The target was an exonuclease domain-containing protein from Virgibacillus, possibly a single domain of it.

Target sequence: MFVSIDFETANEKRSSPCAVGIVIANETDIIDEYYSLIHPLAEFRSMNINIHGITPKQVEDAPTFAELWPKLYQYLSRM

Starting nanobody, numbered sequentially along the chain: DVQLQASGGGSVQAGGSLRLSCVASQNILSFISMGWYRQVPGSQRERVALISNGLTFYAGSVEGRFTISRDNAKNSIYLQMNNLKPEDSAVYYCRATDNNGYWGQGTQVTVSS

The predicted pose of the binder on its target:
Amino acid sequence: MFVSIDFETANEKRSSPCAVGIVIANETDIIDEYYSLIHPLAEFRSMNINIHGITPKQVEDAPTFAELWPKLYQYLSRM
Amino acid sequence: DVQLQASGGGSVQAGGSLRLSCVASQNILSFISMGWYRQVPGSQRERVALISNGLTFYAGSVEGRFTISRDNAKNSIYLQMNNLKPEDSAVYYCRATDNNGYWGQGTQVTVSS
Repeated sequence: MFVSIDFETANEKRSSPCAVGIVIANETDIIDEYYSLIHPLAEFRSMNINIHGITPKQVEDAPTFAELWPKLYQYLSRM
Repeated sequence: DVQLQASGGGSVQAGGSLRLSCVASQNILSFISMGWYRQVPGSQRERVALISNGLTFYAGSVEGRFTISRDNAKNSIYLQMNNLKPEDSAVYYCRATDNNGYWGQGTQVTVSS
């Protein structure tokens, strides 16, 4: 069993996450998956938007990383 | 065209409860998030409660007192507000987001001491 966690970022800095995807799988099957938009509290670069398609408007109401992570940590700690 | 119809506001004494409702004109499963905001005159709208990607989030000032919920069959979200305080007095707005953002009309909540 393994867990894959991927972030998209609003700009070049790792401190600007705007989305997260989580996949939990074994060698043959996806066991669970989770996706959320994140408010990056940072400006978007057009280059990043062109790559992942996530815009400032889409994340306007999204939870921040600080709001989201404690809930995700609890979820992941049960694995 | 998305329409959101908010209702359930009113006047209540401090310590009382109110339940706000917001009915959407389309299937609410199509939204990324839905939530409640509030505004007092002269201030920015403040996010009070949010359902986003299956999780709920609350402003610190209302944590433990307010509960957001969904009823998919009625295309509605609700805000149960318990132990109301005078500082909760505001116009409350529901909001929904997909690739765009949508606002309902406000409903007034007035809490008297």

All structures were computed, and every binding outcome was a prediction from a modelled interface rather than a measurement.

## Design 1

Three CDR2 mutations were made in the nanobody: leucine 50 to isoleucine, serine 52 to phenylalanine and leucine 55 to valine. Leu55 had rested against the target's Tyr34 and Lys71, while the other two only grazed the area around its Pro63. Predicted affinity fell sharply, and the starting design was kept. No reliable pose emerged to show why.

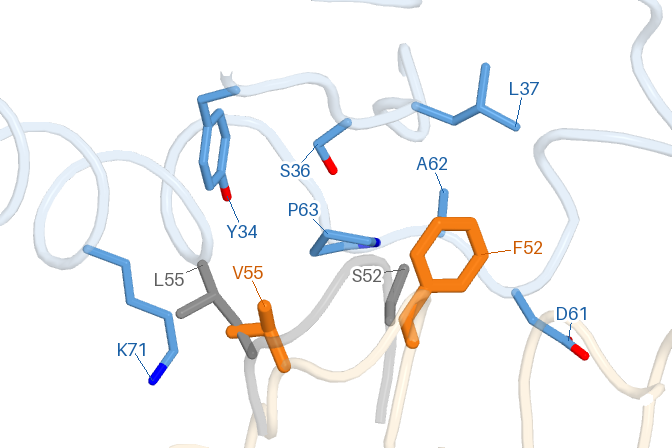
Serine 52 to phenylalanine and leucine 55 to valine near the target's Tyr34, Pro63 and Lys71, with old side chains gray, new ones orange and target residues blue. Here and below, any dashes link polar atoms that lie close in one sampled model; only those that persist from model to model count as bonds in the text.

## Design 2

The mutations were serine 33 to histidine, leucine 55 to methionine and arginine 95 to phenylalanine. Ser33 in CDR1 had brushed the target's Asp61, Leu55 had contacted its Tyr34 and Lys71, and Arg95 in CDR3 had formed salt bridges with its Glu60 and Asp61. The modelled interface deteriorated. His33 packed against the target's Asp61 and Ala62, and Met55 reached its Leu72, but the lost salt bridges probably outweighed these gains.

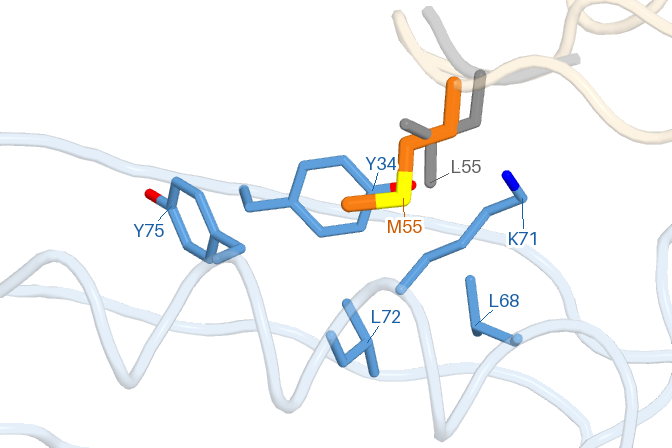
Leucine 55 to methionine beside the target's Tyr34, Lys71 and Leu72.

## Design 3

This design changed leucine 55 to tryptophan and threonine 97 to tyrosine. Leu55 had lain against the target's Tyr34 and Lys71, and Thr97 in CDR3 had hydrogen-bonded to its Asp61. The pair was predicted to improve binding, making this the best design so far.

Trp55 kept the leucine's contacts and added the target's Leu68, Leu72 and Tyr75, plausibly because its broad ring covered more of the hydrophobic patch between strand and helix. Tyr97 packed against the target's Glu60 and Asp61 and hydrogen-bonded to its Lys57 backbone. The nanobody's Asn99 and Asn100 also bonded to that lysine. Neither mutation could be credited alone.

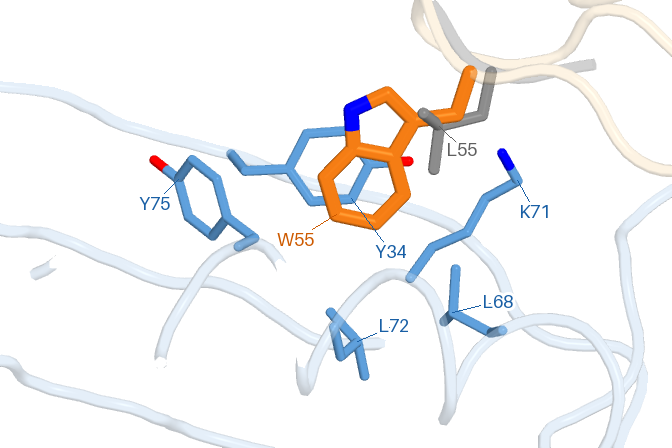
Leucine 55 to tryptophan among the target's Tyr34, Leu68, Lys71, Leu72 and Tyr75.

## Design 4

Design 3 received asparagine 53 to tryptophan, phenylalanine 57 to methionine and asparagine 99 to tyrosine. In CDR2, Asn53 had touched the target's Tyr34, and Phe57 its Pro63, Glu67, Leu68 and Lys71. Asn99 had contacted the target's Lys57 and Gln58. The calculation strongly disfavored the result and gave no dependable pose. Flexible methionine may have filled the ring's place poorly.

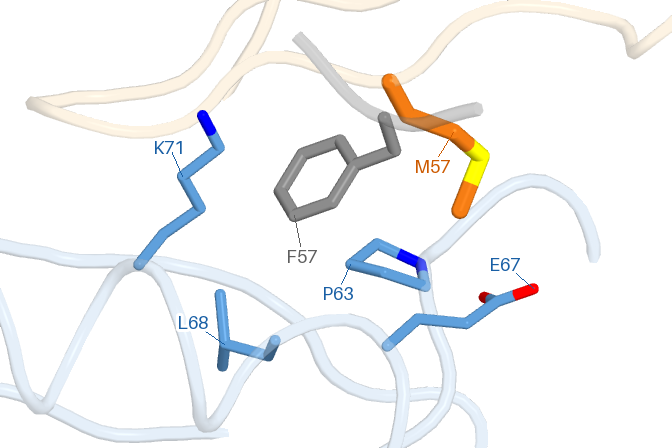
Phenylalanine 57 to methionine near the target's Pro63, Glu67, Leu68 and Lys71.

## Design 5

Next came serine 33 to lysine, leucine 50 to glutamine and phenylalanine 57 to glutamine. Ser33 and Leu50 had skimmed the target's Asp61, while Phe57 had sat between its Pro63 and the Glu67–Lys71 helix. This was expected to be a much weaker binder. Its pose was uncertain, though polar glutamines may have suited the surface around that proline poorly.

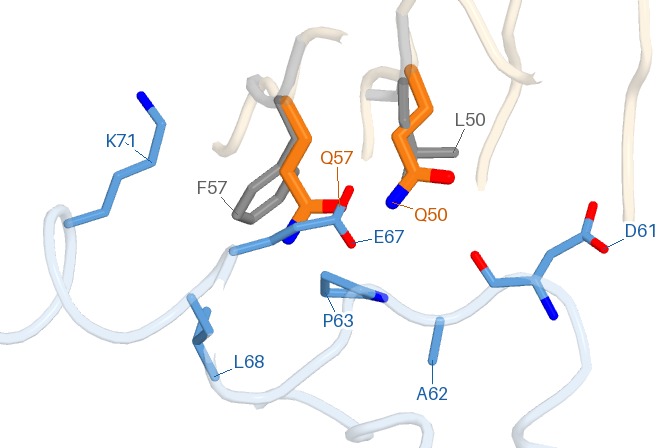
Phenylalanine 57 to glutamine and leucine 50 to glutamine, overlaid on the earlier pose near the target's Pro63 and Leu68.

## Design 6

Both mutations lay in CDR1: serine 30 to asparagine and serine 33 to arginine. Ser30 had made no lasting contact, and Ser33 had only grazed the target's Asp61. Predicted affinity dropped steeply. No credible pose was found, and the earlier contacts offered no explanation.

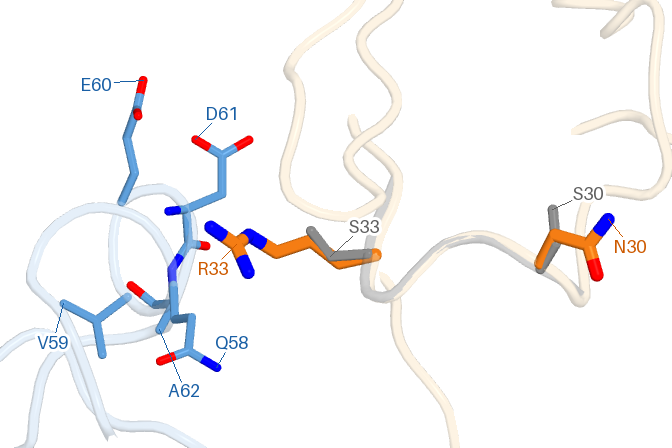
Serine 33 to arginine and serine 30 to asparagine, overlaid on the earlier pose near the target's Gln58 and Asp61.

## Design 7

CDR3 took arginine 95 to phenylalanine, tyrosine 97 to phenylalanine and asparagine 99 to aspartate. Arg95 had paired with the target's Glu60 and Asp61, and the other two had hydrogen-bonded to its Lys57. The modelled interface deteriorated badly, leaving no reliable pose. Removing a positive charge and adding a negative one probably clashed with this acidic stretch.

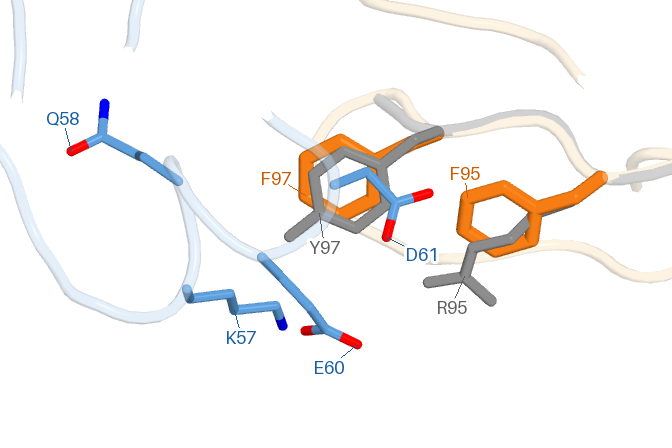
Tyrosine 97 to phenylalanine and arginine 95 to phenylalanine, overlaid on the earlier pose near the target's Lys57, Glu60 and Asp61.

## Design 8

The mutations arginine 95 to alanine and tyrosine 97 to lysine replaced two residues that had contacted the target's Glu60 and Asp61. They were predicted to impair binding. Ala95 made no steady contact. Lys97 kept a hydrogen bond to the target's Lys57 backbone and touched its Gln58, but formed no salt bridge, so the relocated charge apparently could not stand in for Arg95.

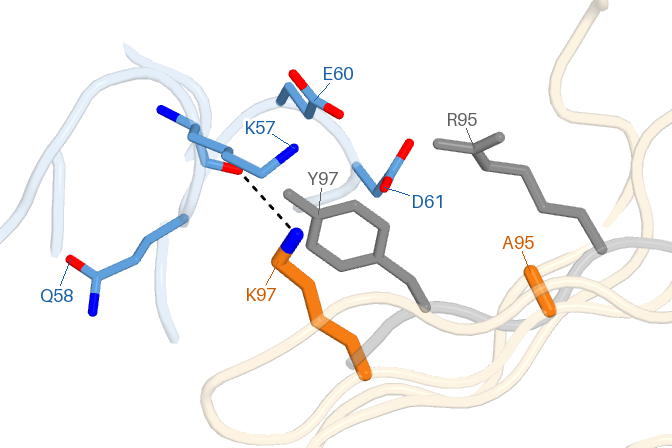
Tyrosine 97 to lysine and arginine 95 to alanine beside the target's Lys57, Gln58, Glu60 and Asp61.

## Design 9

Here arginine 95 to phenylalanine accompanied asparagine 100 to arginine. Arg95 had bridged to the target's Glu60 and Asp61, and Asn100 had hydrogen-bonded to its Lys57. Predicted affinity fell a long way, with no trustworthy pose. Besides the loss of the charge pairs, an arginine near that lysine may have been repelled.

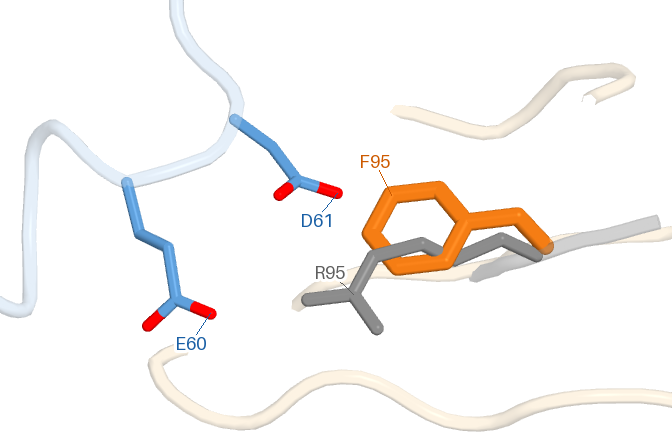
Arginine 95 to phenylalanine, overlaid on the earlier pose by the target's Glu60 and Asp61.

## Design 10

This design combined serine 52 to threonine, arginine 95 to valine and asparagine 99 to leucine. Ser52 had brushed the target's Tyr34 and Pro63, while Arg95 and Asn99 had engaged its Lys57–Asp61 stretch. It was heavily disfavored by the calculation, and Design 3 remained the best design so far. The pose was unresolved, but nonpolar CDR3 side chains likely matched that charged surface poorly.

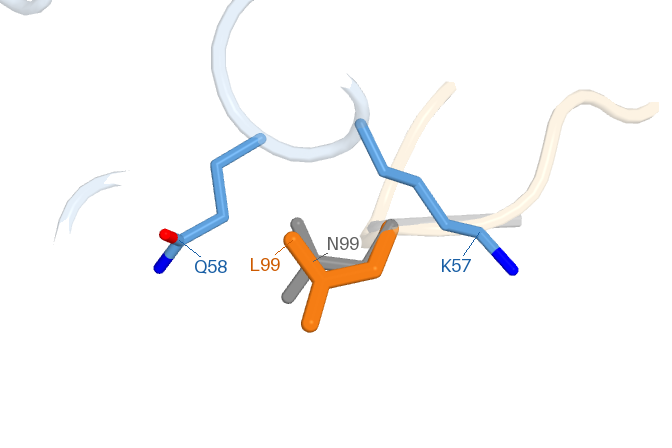
Asparagine 99 to leucine, overlaid on the earlier pose by the target's Lys57 and Gln58.

## Design 11

The mutations were leucine 29 to arginine, serine 33 to arginine and tyrosine 97 to threonine. Leu29 in CDR1 had made no steady contact, Ser33 had grazed the target's Asp61, and Tyr97 had touched its Lys57, Glu60 and Asp61. Predicted affinity rose, and this became the best design so far.

Arg33 formed a salt bridge with the target's Asp61, hydrogen-bonded to its Gln58 backbone and packed against its Ala62. The restored Thr97 hydrogen-bonded to the same aspartate, while Arg29 made no lasting contact. The nanobody's Ser52 gained a backbone hydrogen bond to the target's Tyr34 and packed against its Pro63. Arg33 had also appeared in the disfavored Design 6, so any benefit depended on context; perhaps it needed the room that Tyr97 had occupied.

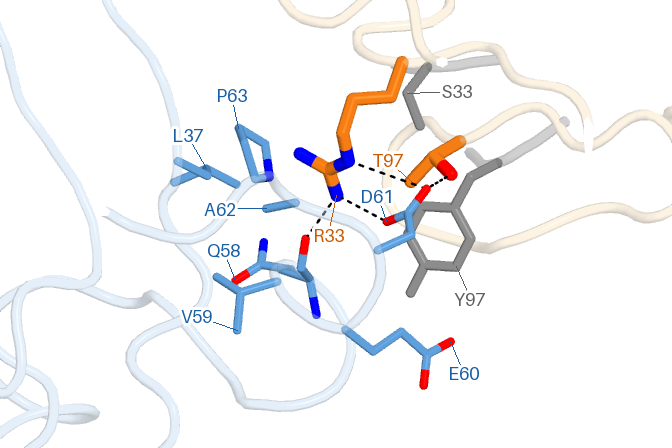
Serine 33 to arginine and tyrosine 97 to threonine around the target's Gln58, Asp61 and Ala62.

## Design 12

Design 11 received serine 52 to phenylalanine, phenylalanine 57 to histidine and arginine 95 to isoleucine. Ser52 and Phe57 had both packed against the target's Pro63, and Arg95 had paired with its Glu60 and Asp61. A far weaker binder was expected. With no reliable pose, crowding at the proline and lost charge pairing were both possible causes.

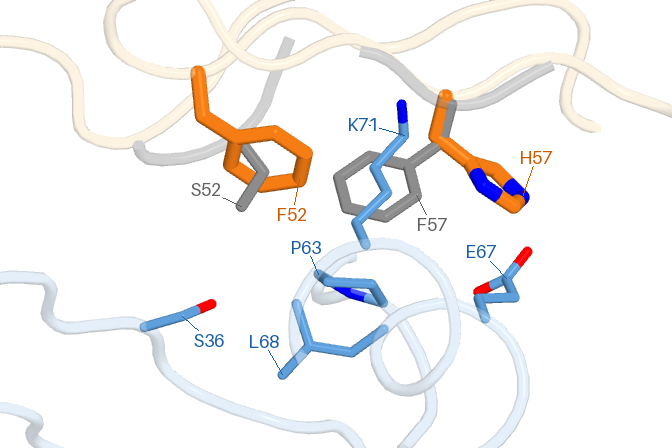
Serine 52 to phenylalanine and phenylalanine 57 to histidine, overlaid on the earlier pose near the target's Ser36, Pro63 and Leu68.

## Design 13

The changes were threonine 56 to tyrosine and arginine 95 to glycine. The backbone of Thr56 in CDR2 had hydrogen-bonded to the target's Lys71, and Arg95 had bridged to its Glu60 and Asp61. Together they were predicted to impair binding severely. No dependable pose remained, and the missing arginine was again a likely contributor.

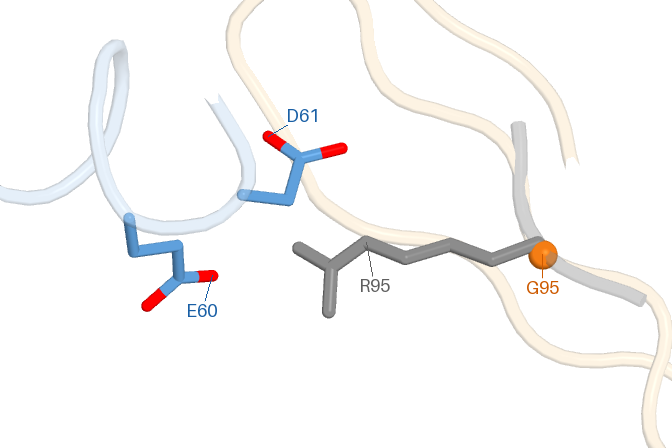
Arginine 95 to glycine, overlaid on the earlier pose by the target's Glu60 and Asp61.

## Design 14

This design carried isoleucine 28 to valine, serine 52 to aspartate and tryptophan 55 to leucine. Ile28 in CDR1 had made no steady contact, Ser52 had touched the target's Tyr34 and Pro63, and Trp55 had covered its hydrophobic patch. Predicted affinity fell. Asp52 hydrogen-bonded to the target's Ser36, but the backbone bonds from nanobody positions 52 and 53 to its Tyr34 disappeared. Leu55 no longer reached the target's Leu68, Leu72 or Tyr75, which probably added to the loss.

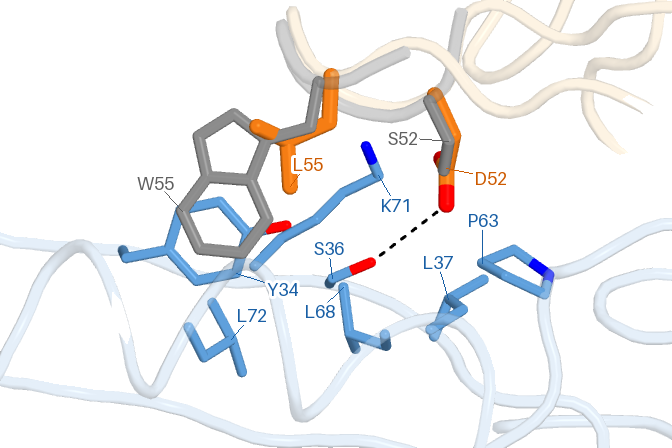
Tryptophan 55 to leucine and serine 52 to aspartate near the target's Tyr34, Ser36, Leu68 and Leu72.

## Design 15

CDR2 took serine 52 to glycine, asparagine 53 to histidine and threonine 56 to aspartate. Through their backbones, Ser52 and Asn53 had bonded to the target's Tyr34, and Thr56 to its Lys71. The modelled interface deteriorated greatly, without a credible pose. Backbone bonds depend on loop shape, which these mutations may have disturbed.

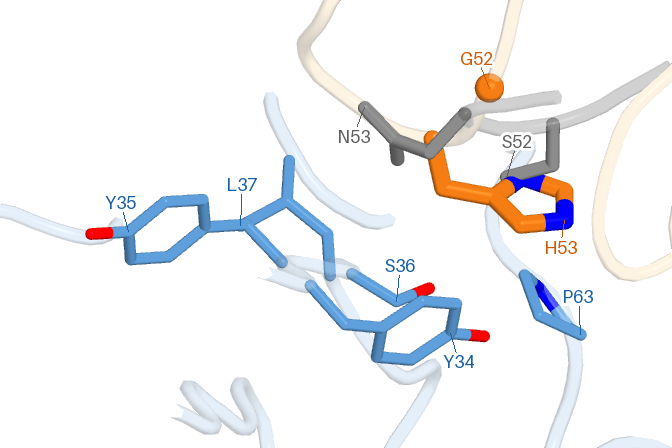
Asparagine 53 to histidine and serine 52 to glycine beside the target's Tyr34, Ser36 and Pro63.

## Design 16

The mutations were isoleucine 32 to valine and phenylalanine 57 to tyrosine. Ile32 in CDR1 had grazed the target's Leu37, and Phe57 had nestled among its Pro63, Glu67, Leu68 and Lys71. The calculation strongly disfavored the pair and settled on no reliable pose. That site may have had no room for a hydroxyl, although Val32 could not be ruled out.

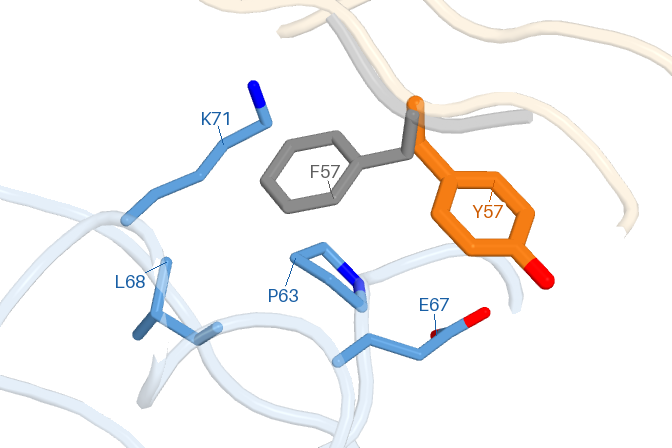
Phenylalanine 57 to tyrosine, overlaid on the earlier pose among the target's Pro63, Glu67, Leu68 and Lys71.

## Design 17

Here arginine 29 to serine was paired with tryptophan 55 to glycine. Arg29 had lacked steady contacts, whereas Trp55 had spanned the target's Tyr34, Leu68, Lys71, Leu72 and Tyr75. Predicted affinity plunged. The pose was uncertain, but leaving that patch uncovered was the likelier cause.

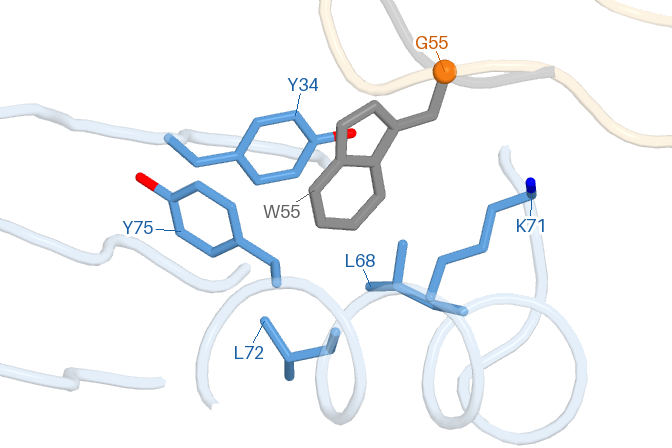
Tryptophan 55 to glycine, overlaid on the earlier pose by the target's Tyr34, Leu72 and Tyr75.

## Design 18

This design changed serine 52 to tyrosine, threonine 56 to isoleucine and threonine 97 to alanine. Ser52 had contacted the target's Tyr34 and Pro63, Thr56 its Lys71, and Thr97 its Asp61. It was expected to be a much weaker binder. Ile56 kept the backbone bond, but Ala97 lost the hydrogen bond to the aspartate. Tyr52 lay across the target's Asp61–Pro63 loop and may have displaced the nanobody's Arg33, which stopped packing there.

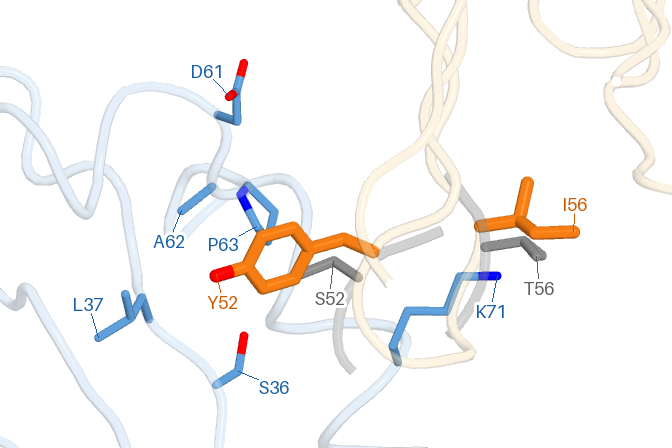
Serine 52 to tyrosine and threonine 56 to isoleucine near the target's Asp61, Ala62, Pro63 and Lys71.

## What the predictions favored

Design 11 was the best overall, differing from the starting nanobody by Arg29, Arg33 and Trp55. Its predicted binding was far better than the start's, with a moderately confident modelled interface.

Final sequence: DVQLQASGGGSVQAGGSLRLSCVASQNIRSFIRMGWYRQVPGSQRERVALISNGWTFYAGSVEGRFTISRDNAKNSIYLQMNNLKPEDSAVYYCRATDNNGYWGQGTQVTVSS

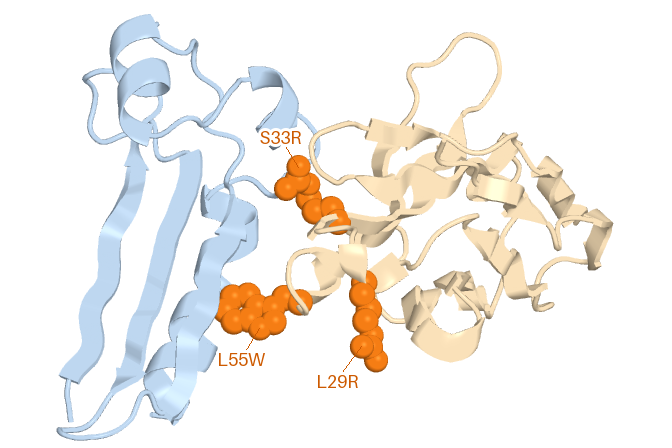
The final complex, with the target pale blue, the nanobody pale orange and side chains that differ from the start as orange spheres.

Around the target's Glu60 and Asp61, the predictions favored positive charge and hydrogen-bond donors: the nanobody's Arg95, and Arg33 together with the small, polar Thr97. Framework Arg47, never mutated, added a salt bridge to the target's Glu67, and the nanobody's Asn100 bonded to the target's Lys57.

On the neighboring hydrophobic surface, they favored aromatic rings: Trp55 over the target's Tyr34, Leu68, Leu72 and Tyr75, and Phe57 between its Pro63 and Lys71. The nanobody's Ser52, Asn53 and Thr56 supplied backbone hydrogen bonds alongside.

No mutation was tested alone, so these were patterns across combinations. The predictions argued against replacing the nanobody's Arg95 or Phe57, shrinking Trp55, or putting a bulky ring at position 52 or 53.